Reshaping a nanobody against the nucleotidase SurE

A lysine stands on a helix of the gammaproteobacterial 5'/3'-nucleotidase SurE, a charged landmark among methionines and other nonpolar side chains. The starting nanobody covered this helix and the neighbouring loop. All structures here were computed, and every change in binding reflects a model's assessment of the predicted interface, not a measurement.

Target sequence: MRILLTNDDGYHAPGLKVLEAIAATISDDVWIVAPADEQSGAGHSLTLSRPIRVRNHGDKRYAVAGTPTDAVMMALAKIMKGTPPDLILSGVNRGANLA

Starting nanobody: QVQLVESGGRLVQTGGSLRLSCAASGDVDSIDVVGWFRQAPGKEREFVAAIVMGTGFAYYADSVAGRFTISRDNAKNTVALQMNSLKPEDTAIYYCAADANPGLEIDFDYWGQGTQVTVSS

Predicted structure:
């Protein structure tokens, strides 16, 4: 089972490490794609005026320069292209299982 | 190179429905994300909806969520925007745009000419 982990709080947030540990109990195919900085703006809007950039930290871990929505879009459109997740887990429970 | 052509814009009454289409040609296999944007007179262009071509994952601006649906037809290389419960505030030129960048980057580099949607009271 392929799991994508994300959050609103950012790649370095301690809660993401907790979520990763939980996901590891049910899968060995866990990907982390999260905003580079803790909540960089109000709401969950797609960045409109500039390219969305990514830092690859290795080991299926990526930080996305943008909003939480930018991170999910980047994960699905580019990072995990061709190998989409079966399940998306968010630290704020805004995501649901992909059907 | 990618070319995008919008169609389907017209005059509709408040509460009505309209379906826009975006036809892609050229290097269509390179397209990863298609988005719809709109621009009302005297206002900045704003995001409406986007779809990931490989998965069908869709995202919507808050102002249209629950009323608009973006969908894809990969066999015809088209993306549609179904617009329901239209309001006068939805009046704008609607643009289709595509991201076809090969790296870990999303940037809408390709744009259609636009199609006018007018919602009357």
């Amino acid at each position: 089972m392929r799991i994508l982990l994300t959050n609103d709080d950012g790649y370095h947030a301690p809660g993401l490490k907790v979520l990763e540990a939980i996901a590891a109990t049910i899968s060995d195919d866990v990907w982390i794609v999260a905003p580079a900085d803790e909540q960089s703006g109000a709401g969950h809007s797609l960045t409109l005026s500039r390219p969305i950039r990514v830092r690859n930290h290795g080991d299926k871990r990526y930080a996305v320069a943008g909003t939480p929505t930018d991170a999910v879009m980047m994960a699905l459109a580019k990072i995990m292209k061709g190998t989409p997740p079966d399940l998306i887990l968010s630290g704020v429970n805004r995501g649901a299982n992909l059907a | 190179q990618v070319q995008l052509v919008e169609s389907g814009g017209r005059l509709v009454q408040t509460g009505g429905s309209l379906r826009l289409s975006c036809a892609a040609s050229g290097d269509v296999d390179s397209i990863d994300v298609v988005g719809w944007f709109r621009q009302a007179p005297g206002k900045e262009r704003e995001f409406v909806a986007a779809i990931v071509m490989g998965t069908g994952f869709a995202y919507y601006a808050d102002s249209v969520a629950g009323r608009f649906t973006i969908s894809r037809d990969n066999a015809k290389n088209t993306v549609a925007l179904q617009m329901n419960s239209l309001k006068p505030e939805d009046t704008a030129i609607y643009y289709c745009a595509a991201d076809a960048n090969p790296g870990l980057e999303i940037d809408f580099d390709y744009w259609g000419q636009g199609t006018q949607v007018t919602v009357s009271s």

Numbering runs sequentially along each chain, without an antibody scheme. That lysine is target Lys78. Every swap was made in the binder, and each variant was compared with the baseline, the leading design at that point.

Leu104→Lys with Asp107→Glu, both in CDR3, gave what was probably a much worse binder. Leu104 had nestled against target Val54, Lys78 and Ile79, which the lysine only grazed, while Glu107 kept the contact with target Pro51. A positive charge presumably suited this greasy patch beside Lys78 poorly.

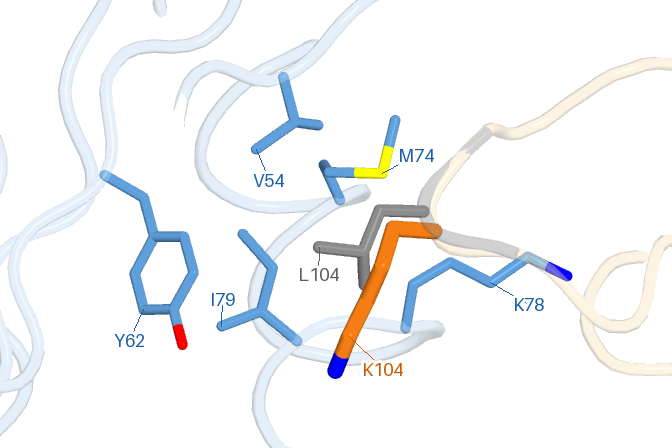
Leu104→Lys near target Val54, Lys78 and Ile79, with the old side chain gray, the new one orange and target residues blue. Throughout, dashed lines are the polar contacts of just the one model drawn; the text follows the consensus of the predictions, so the two can differ.

With Phe57→Tyr and Phe108→Leu applied, predicted binding was enhanced. In CDR2, Tyr57 stayed against target Val72 and Leu76 and exchanged Met73 for Leu98. In CDR3, Leu108 reached target Leu48, where the phenylalanine had found no steady partner. That nonpolar pairing may have helped, and both swaps entered the baseline.

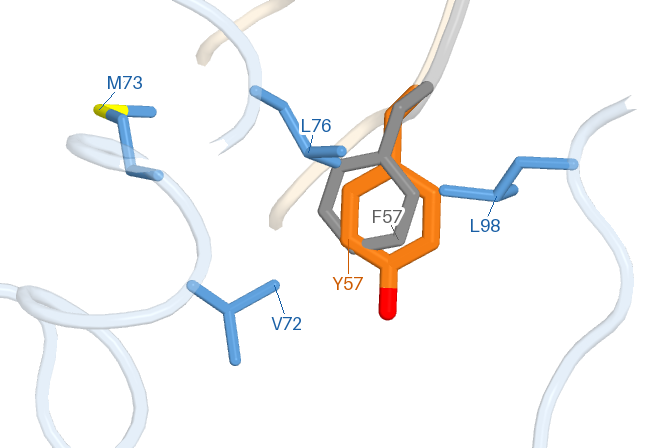
Phe57→Tyr with target Val72, Met73, Leu76 and Leu98.

Introducing Tyr59→Pro and Asp99→Tyr led to far looser predicted binding. Tyr59 in CDR2 had touched target Leu46, Thr69 and Met73, hydrogen bonding to the Met73 backbone; proline kept only Thr69. In CDR3, Tyr99 gave up the salt bridge to target Lys78, plausibly a costly loss.

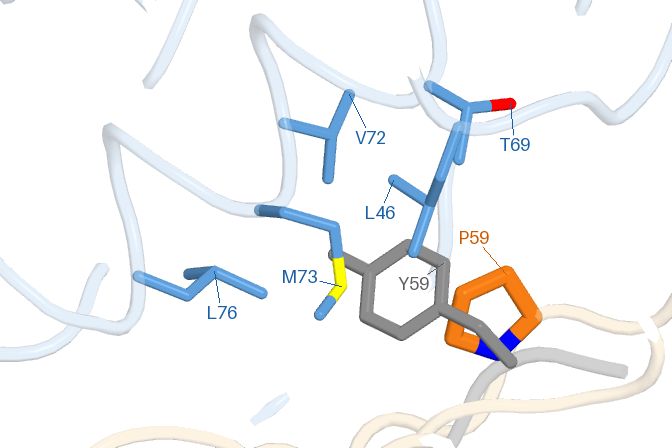
Tyr59→Pro with target Leu46, Thr69 and Met73.

After Ile106→Val and Leu108→Asn, modelled binding went sharply down. Ile106 in CDR3 had lain among target Ile52, Met73, Met74 and Lys78, with a backbone-to-backbone hydrogen bond to Ile52. Valine lost Ile52 altogether, and a new hydrogen bond from Asn108 to the target Leu48 backbone apparently did not compensate.

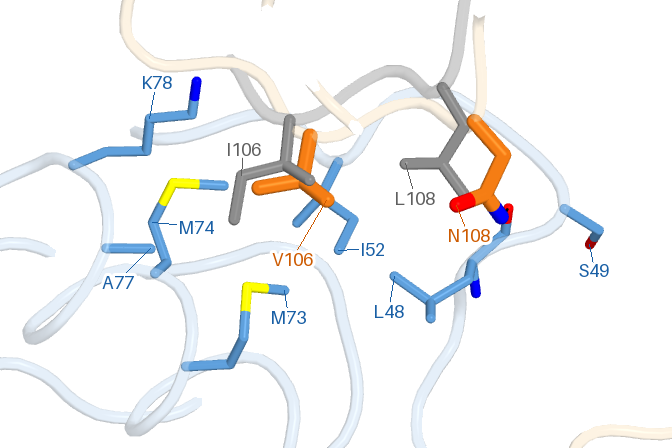
Ile106→Val and Leu108→Asn near target Leu48, Ile52, Met73 and Met74.

When Asp32→Phe, Val52→Met and Tyr57→Ser were introduced, the predicted complex was much weaker. The binder could not be placed reliably, so the new contacts are unknown. Asp32 in CDR1 had formed salt bridges with target Lys78 and Lys81, which phenylalanine cannot do, and the CDR2 swaps altered the nonpolar cover around target Leu76.

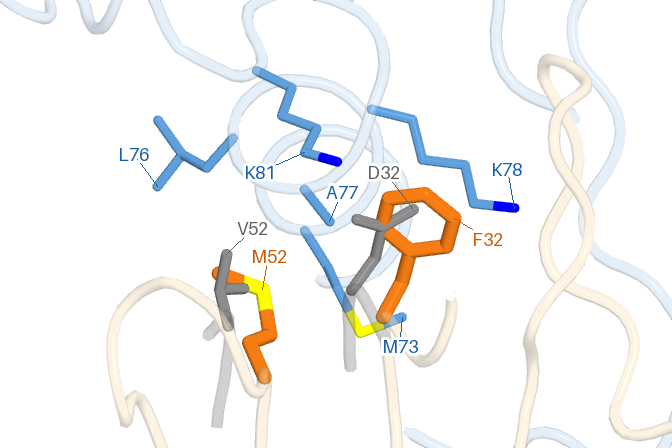
Asp32→Phe and Val52→Met near target Leu76, Lys78 and Lys81.

Under Val52→Leu, Asp99→His and Ile106→Lys, the computed interface became far weaker. No trustworthy binding geometry emerged. Losing the acid paired with target Lys78 and putting a charge beside target Met73 and Met74 are both plausible causes, though the bulkier residue at binder position 52 could also have contributed.

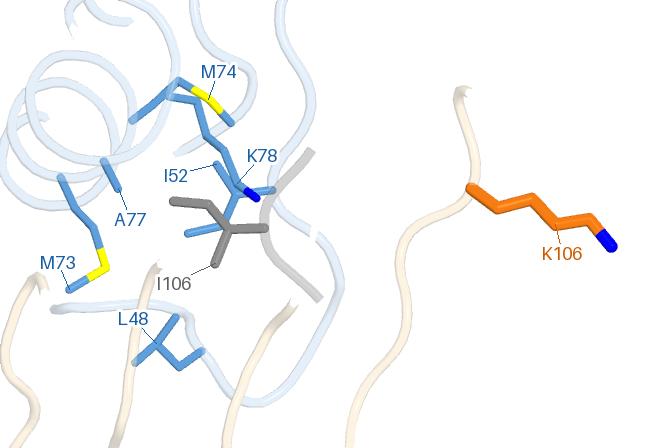
Ile106→Lys, laid onto the earlier design's pose, near target Ile52, Met73, Met74 and Lys78.

Tyr59→Ala with Glu105→Trp was probably a neutral change. Alanine only brushed target Thr69 and Met73. Trp105 in CDR3 sat loosely, without the glutamate's salt bridge to target Arg53 or its backbone hydrogen bond to Lys78. Binder Tyr57 regained target Met73, but the original side chains at 59 and 105 looked dispensable. The baseline was unchanged.

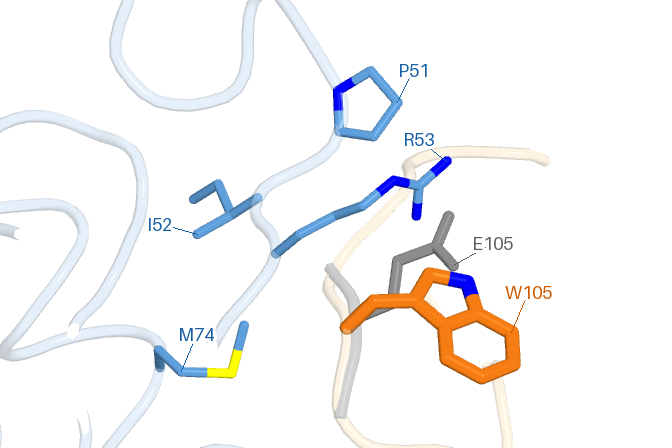
Glu105→Trp near target Ile52, Arg53 and Met74.

With Leu104→Thr and Ile106→Thr applied, predicted binding was greatly reduced. Thr104 lost target Tyr62, Lys78 and Ile79, keeping Val54 and adding Met74. Thr106 hydrogen bonded to the target Ile52 backbone but no longer nestled against that residue or Met73. Small polar side chains seemed to fill this nonpolar surface badly.

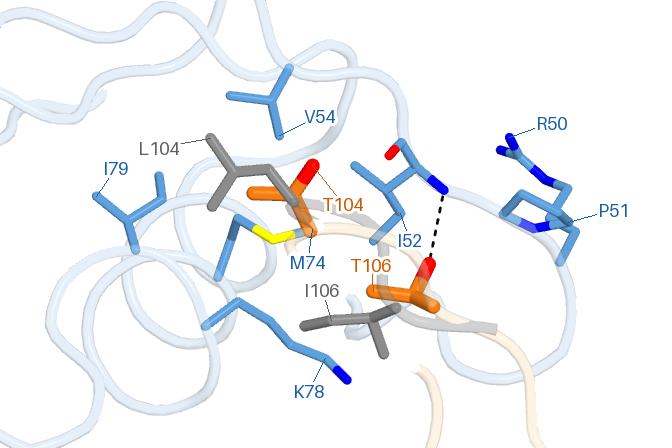
Leu104→Thr and Ile106→Thr near target Ile52, Val54, Met74 and Ile79.

Introducing Tyr59→Thr and Glu105→Val brought tighter predicted binding. Thr59 kept only target Thr69. Val105 gave up the salt bridge but still leaned on target Arg53 and preserved the backbone hydrogen bond to Lys78. These contacts do not explain the gain. Both swaps were carried forward.

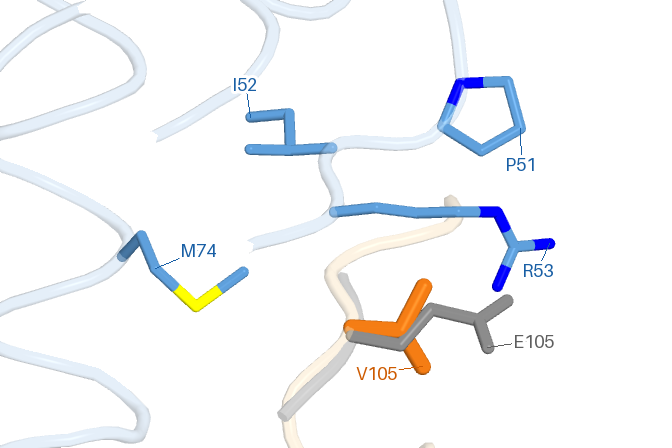
Glu105→Val near target Pro51, Ile52 and Arg53.

After Thr59→Asp and Val105→Pro, expected binding fell steeply. Asp59 gained a hydrogen bond to target Thr69 and contact with His44. Pro105 shifted from target Arg53 to Ile52 and Met74, and its backbone bond to Lys78 disappeared, although binder Gly103 made one instead. Binder Ile106 lost its hold on target Ile52, suggesting that proline distorted CDR3.

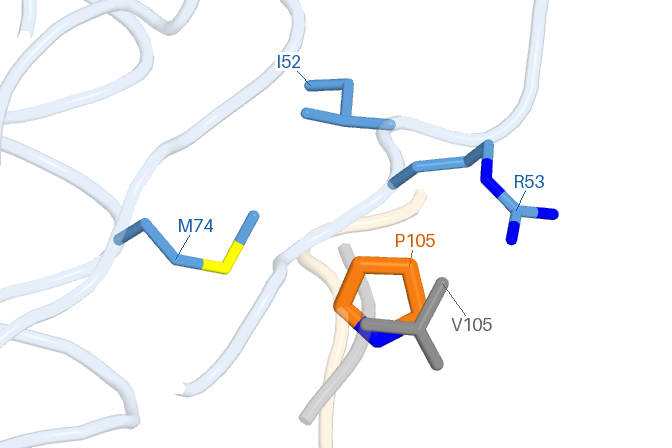
Val105→Pro near target Ile52, Arg53 and Met74.

When Asn101→Ser and Asp107→Ser were introduced in CDR3, the modelled complex was essentially no different. Ser101 kept the hydrogen bond to target Lys78, as one might expect of a bond made by the backbone, and Ser107 still rested on target Pro51. Neither swap was retained.

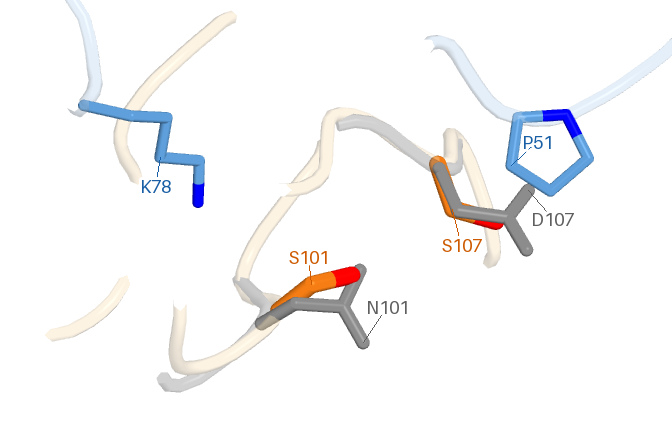
Asn101→Ser and Asp107→Ser with target Pro51 and Lys78.

Under Asp32→Trp, Val33→Leu and Asn101→Trp, the predicted interface weakened drastically, and the binder's position was too uncertain to read contacts. Val33 in CDR1 had touched target Met73, while Asp32 and Asn101 had both engaged target Lys78. The tryptophans may have crowded that lysine while removing an acidic partner.

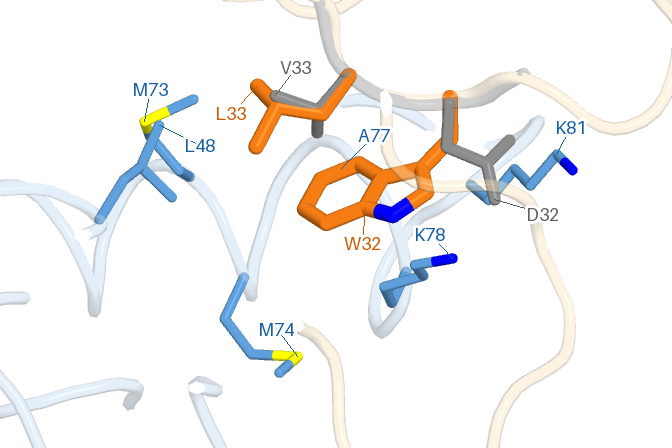
Asp32→Trp and Val33→Leu, laid onto the earlier design's pose, near target Met73, Lys78 and Lys81.

Asp32→Glu, Leu104→Tyr and Val105→Ile made what was probably a worse binder. Glu32 preserved the salt bridges, Tyr104 added target Tyr62 to the leucine's partners, and Ile105 moved from target Arg53 to Pro51. Little was visibly lost, so the contacts leave the decline unexplained.

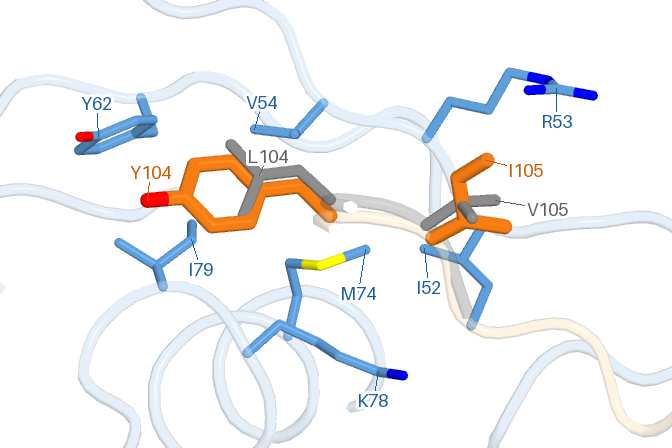
Leu104→Tyr and Val105→Ile near target Arg53, Val54, Tyr62 and Ile79.

With Val33→Leu, Met53→Leu and Asp107→Trp applied, computed binding improved. Leu33 added target Ala77 to Met73, while Leu53 in CDR2, like the methionine, had no lasting partner. Trp107 spread across target Ser49, Arg50 and Pro51, where aspartate had reached only Pro51, and framework Phe37 and Arg45 met target Leu48. Broader coverage may explain the gain, and all three swaps joined the baseline.

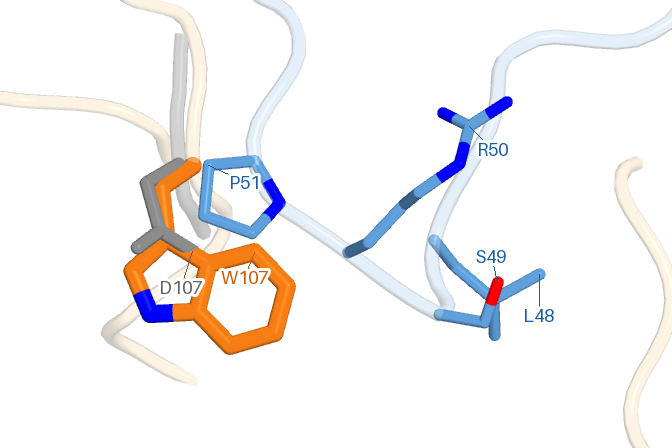
Asp107→Trp with target Ser49, Arg50 and Pro51.

Introducing Asp32→Trp, Ala50→Ile and Ile106→Val resulted in much looser predicted binding. Trp32 touched target Lys81 but made no salt bridges. Ile50 in CDR2 settled against target Met73, which alanine had only skimmed, whereas Val106 lost Met73 despite keeping its backbone bond to target Ile52. The missing acid and the shorter side chain at 106 are both suspects.

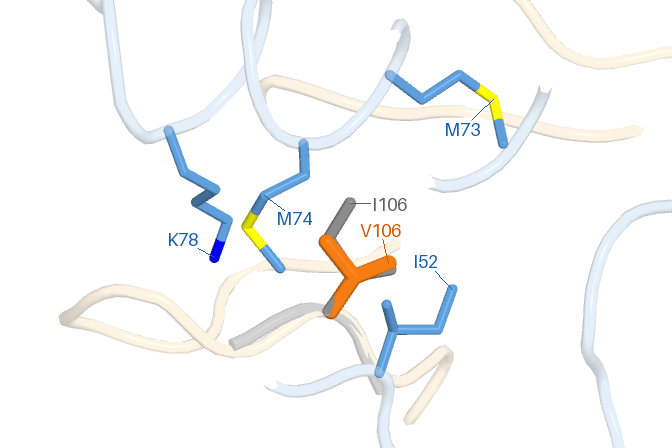
Ile106→Val with target Ile52, Met73, Met74 and Lys78.

After Thr59→Tyr, Trp107→Asp and Leu108→Phe, each restoring a starting residue, modelled binding dropped heavily. Tyr59 added target Thr69 and Val72 to Met73, but Asp107 retreated to target Pro51 alone, and Phe108 moved from target Leu48 to Leu46. Framework Arg45 and Phe47 also lost contacts, hinting at a poorer fit along the target loop.

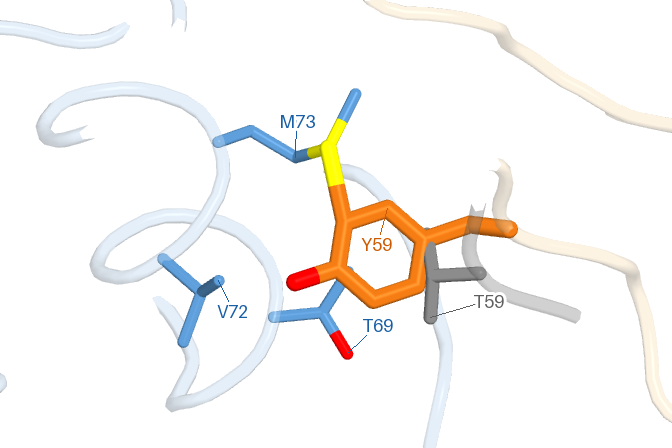
Thr59→Tyr with target Thr69, Val72 and Met73.

The best design overall therefore carried Val33→Leu, Met53→Leu, Phe57→Tyr, Tyr59→Thr, Glu105→Val, Asp107→Trp and Phe108→Leu. Its interface was predicted with confidence, and its expected binding was far better than that of the start.

Final nanobody: QVQLVESGGRLVQTGGSLRLSCAASGDVDSIDLVGWFRQAPGKEREFVAAIVLGTGYATYADSVAGRFTISRDNAKNTVALQMNSLKPEDTAIYYCAADANPGLVIWLDYWGQGTQVTVSS

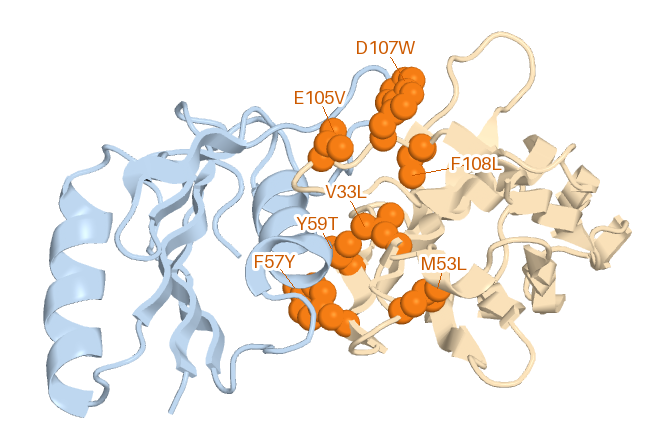
The final complex, with the target pale blue, the binder pale orange and side chains that differ from the start as orange spheres.

No swap was tested alone, so the lessons for individual positions are inferences. The predictions favor a binder that surrounds target Lys78 with aspartates at 32 and 99 and backbone hydrogen bonds from 101 and 105. They favor leucine at 104 against target Val54 and Ile79, and isoleucine at 106 between target Ile52 and the helix methionines, with its backbone paired to Ile52. Binder Leu33, Val52 and Tyr57 supply nonpolar cover for the helix, while Trp107 and Leu108 suit the target loop from Leu48 to Pro51. Binder positions 59 and 105 did well with compact threonine and valine, without needing a salt bridge to target Arg53.

The predictions argue against replacing either aspartate with an aromatic residue, putting charged or small polar side chains at 104 or 106, shortening Ile106, or placing proline at 59 or 105.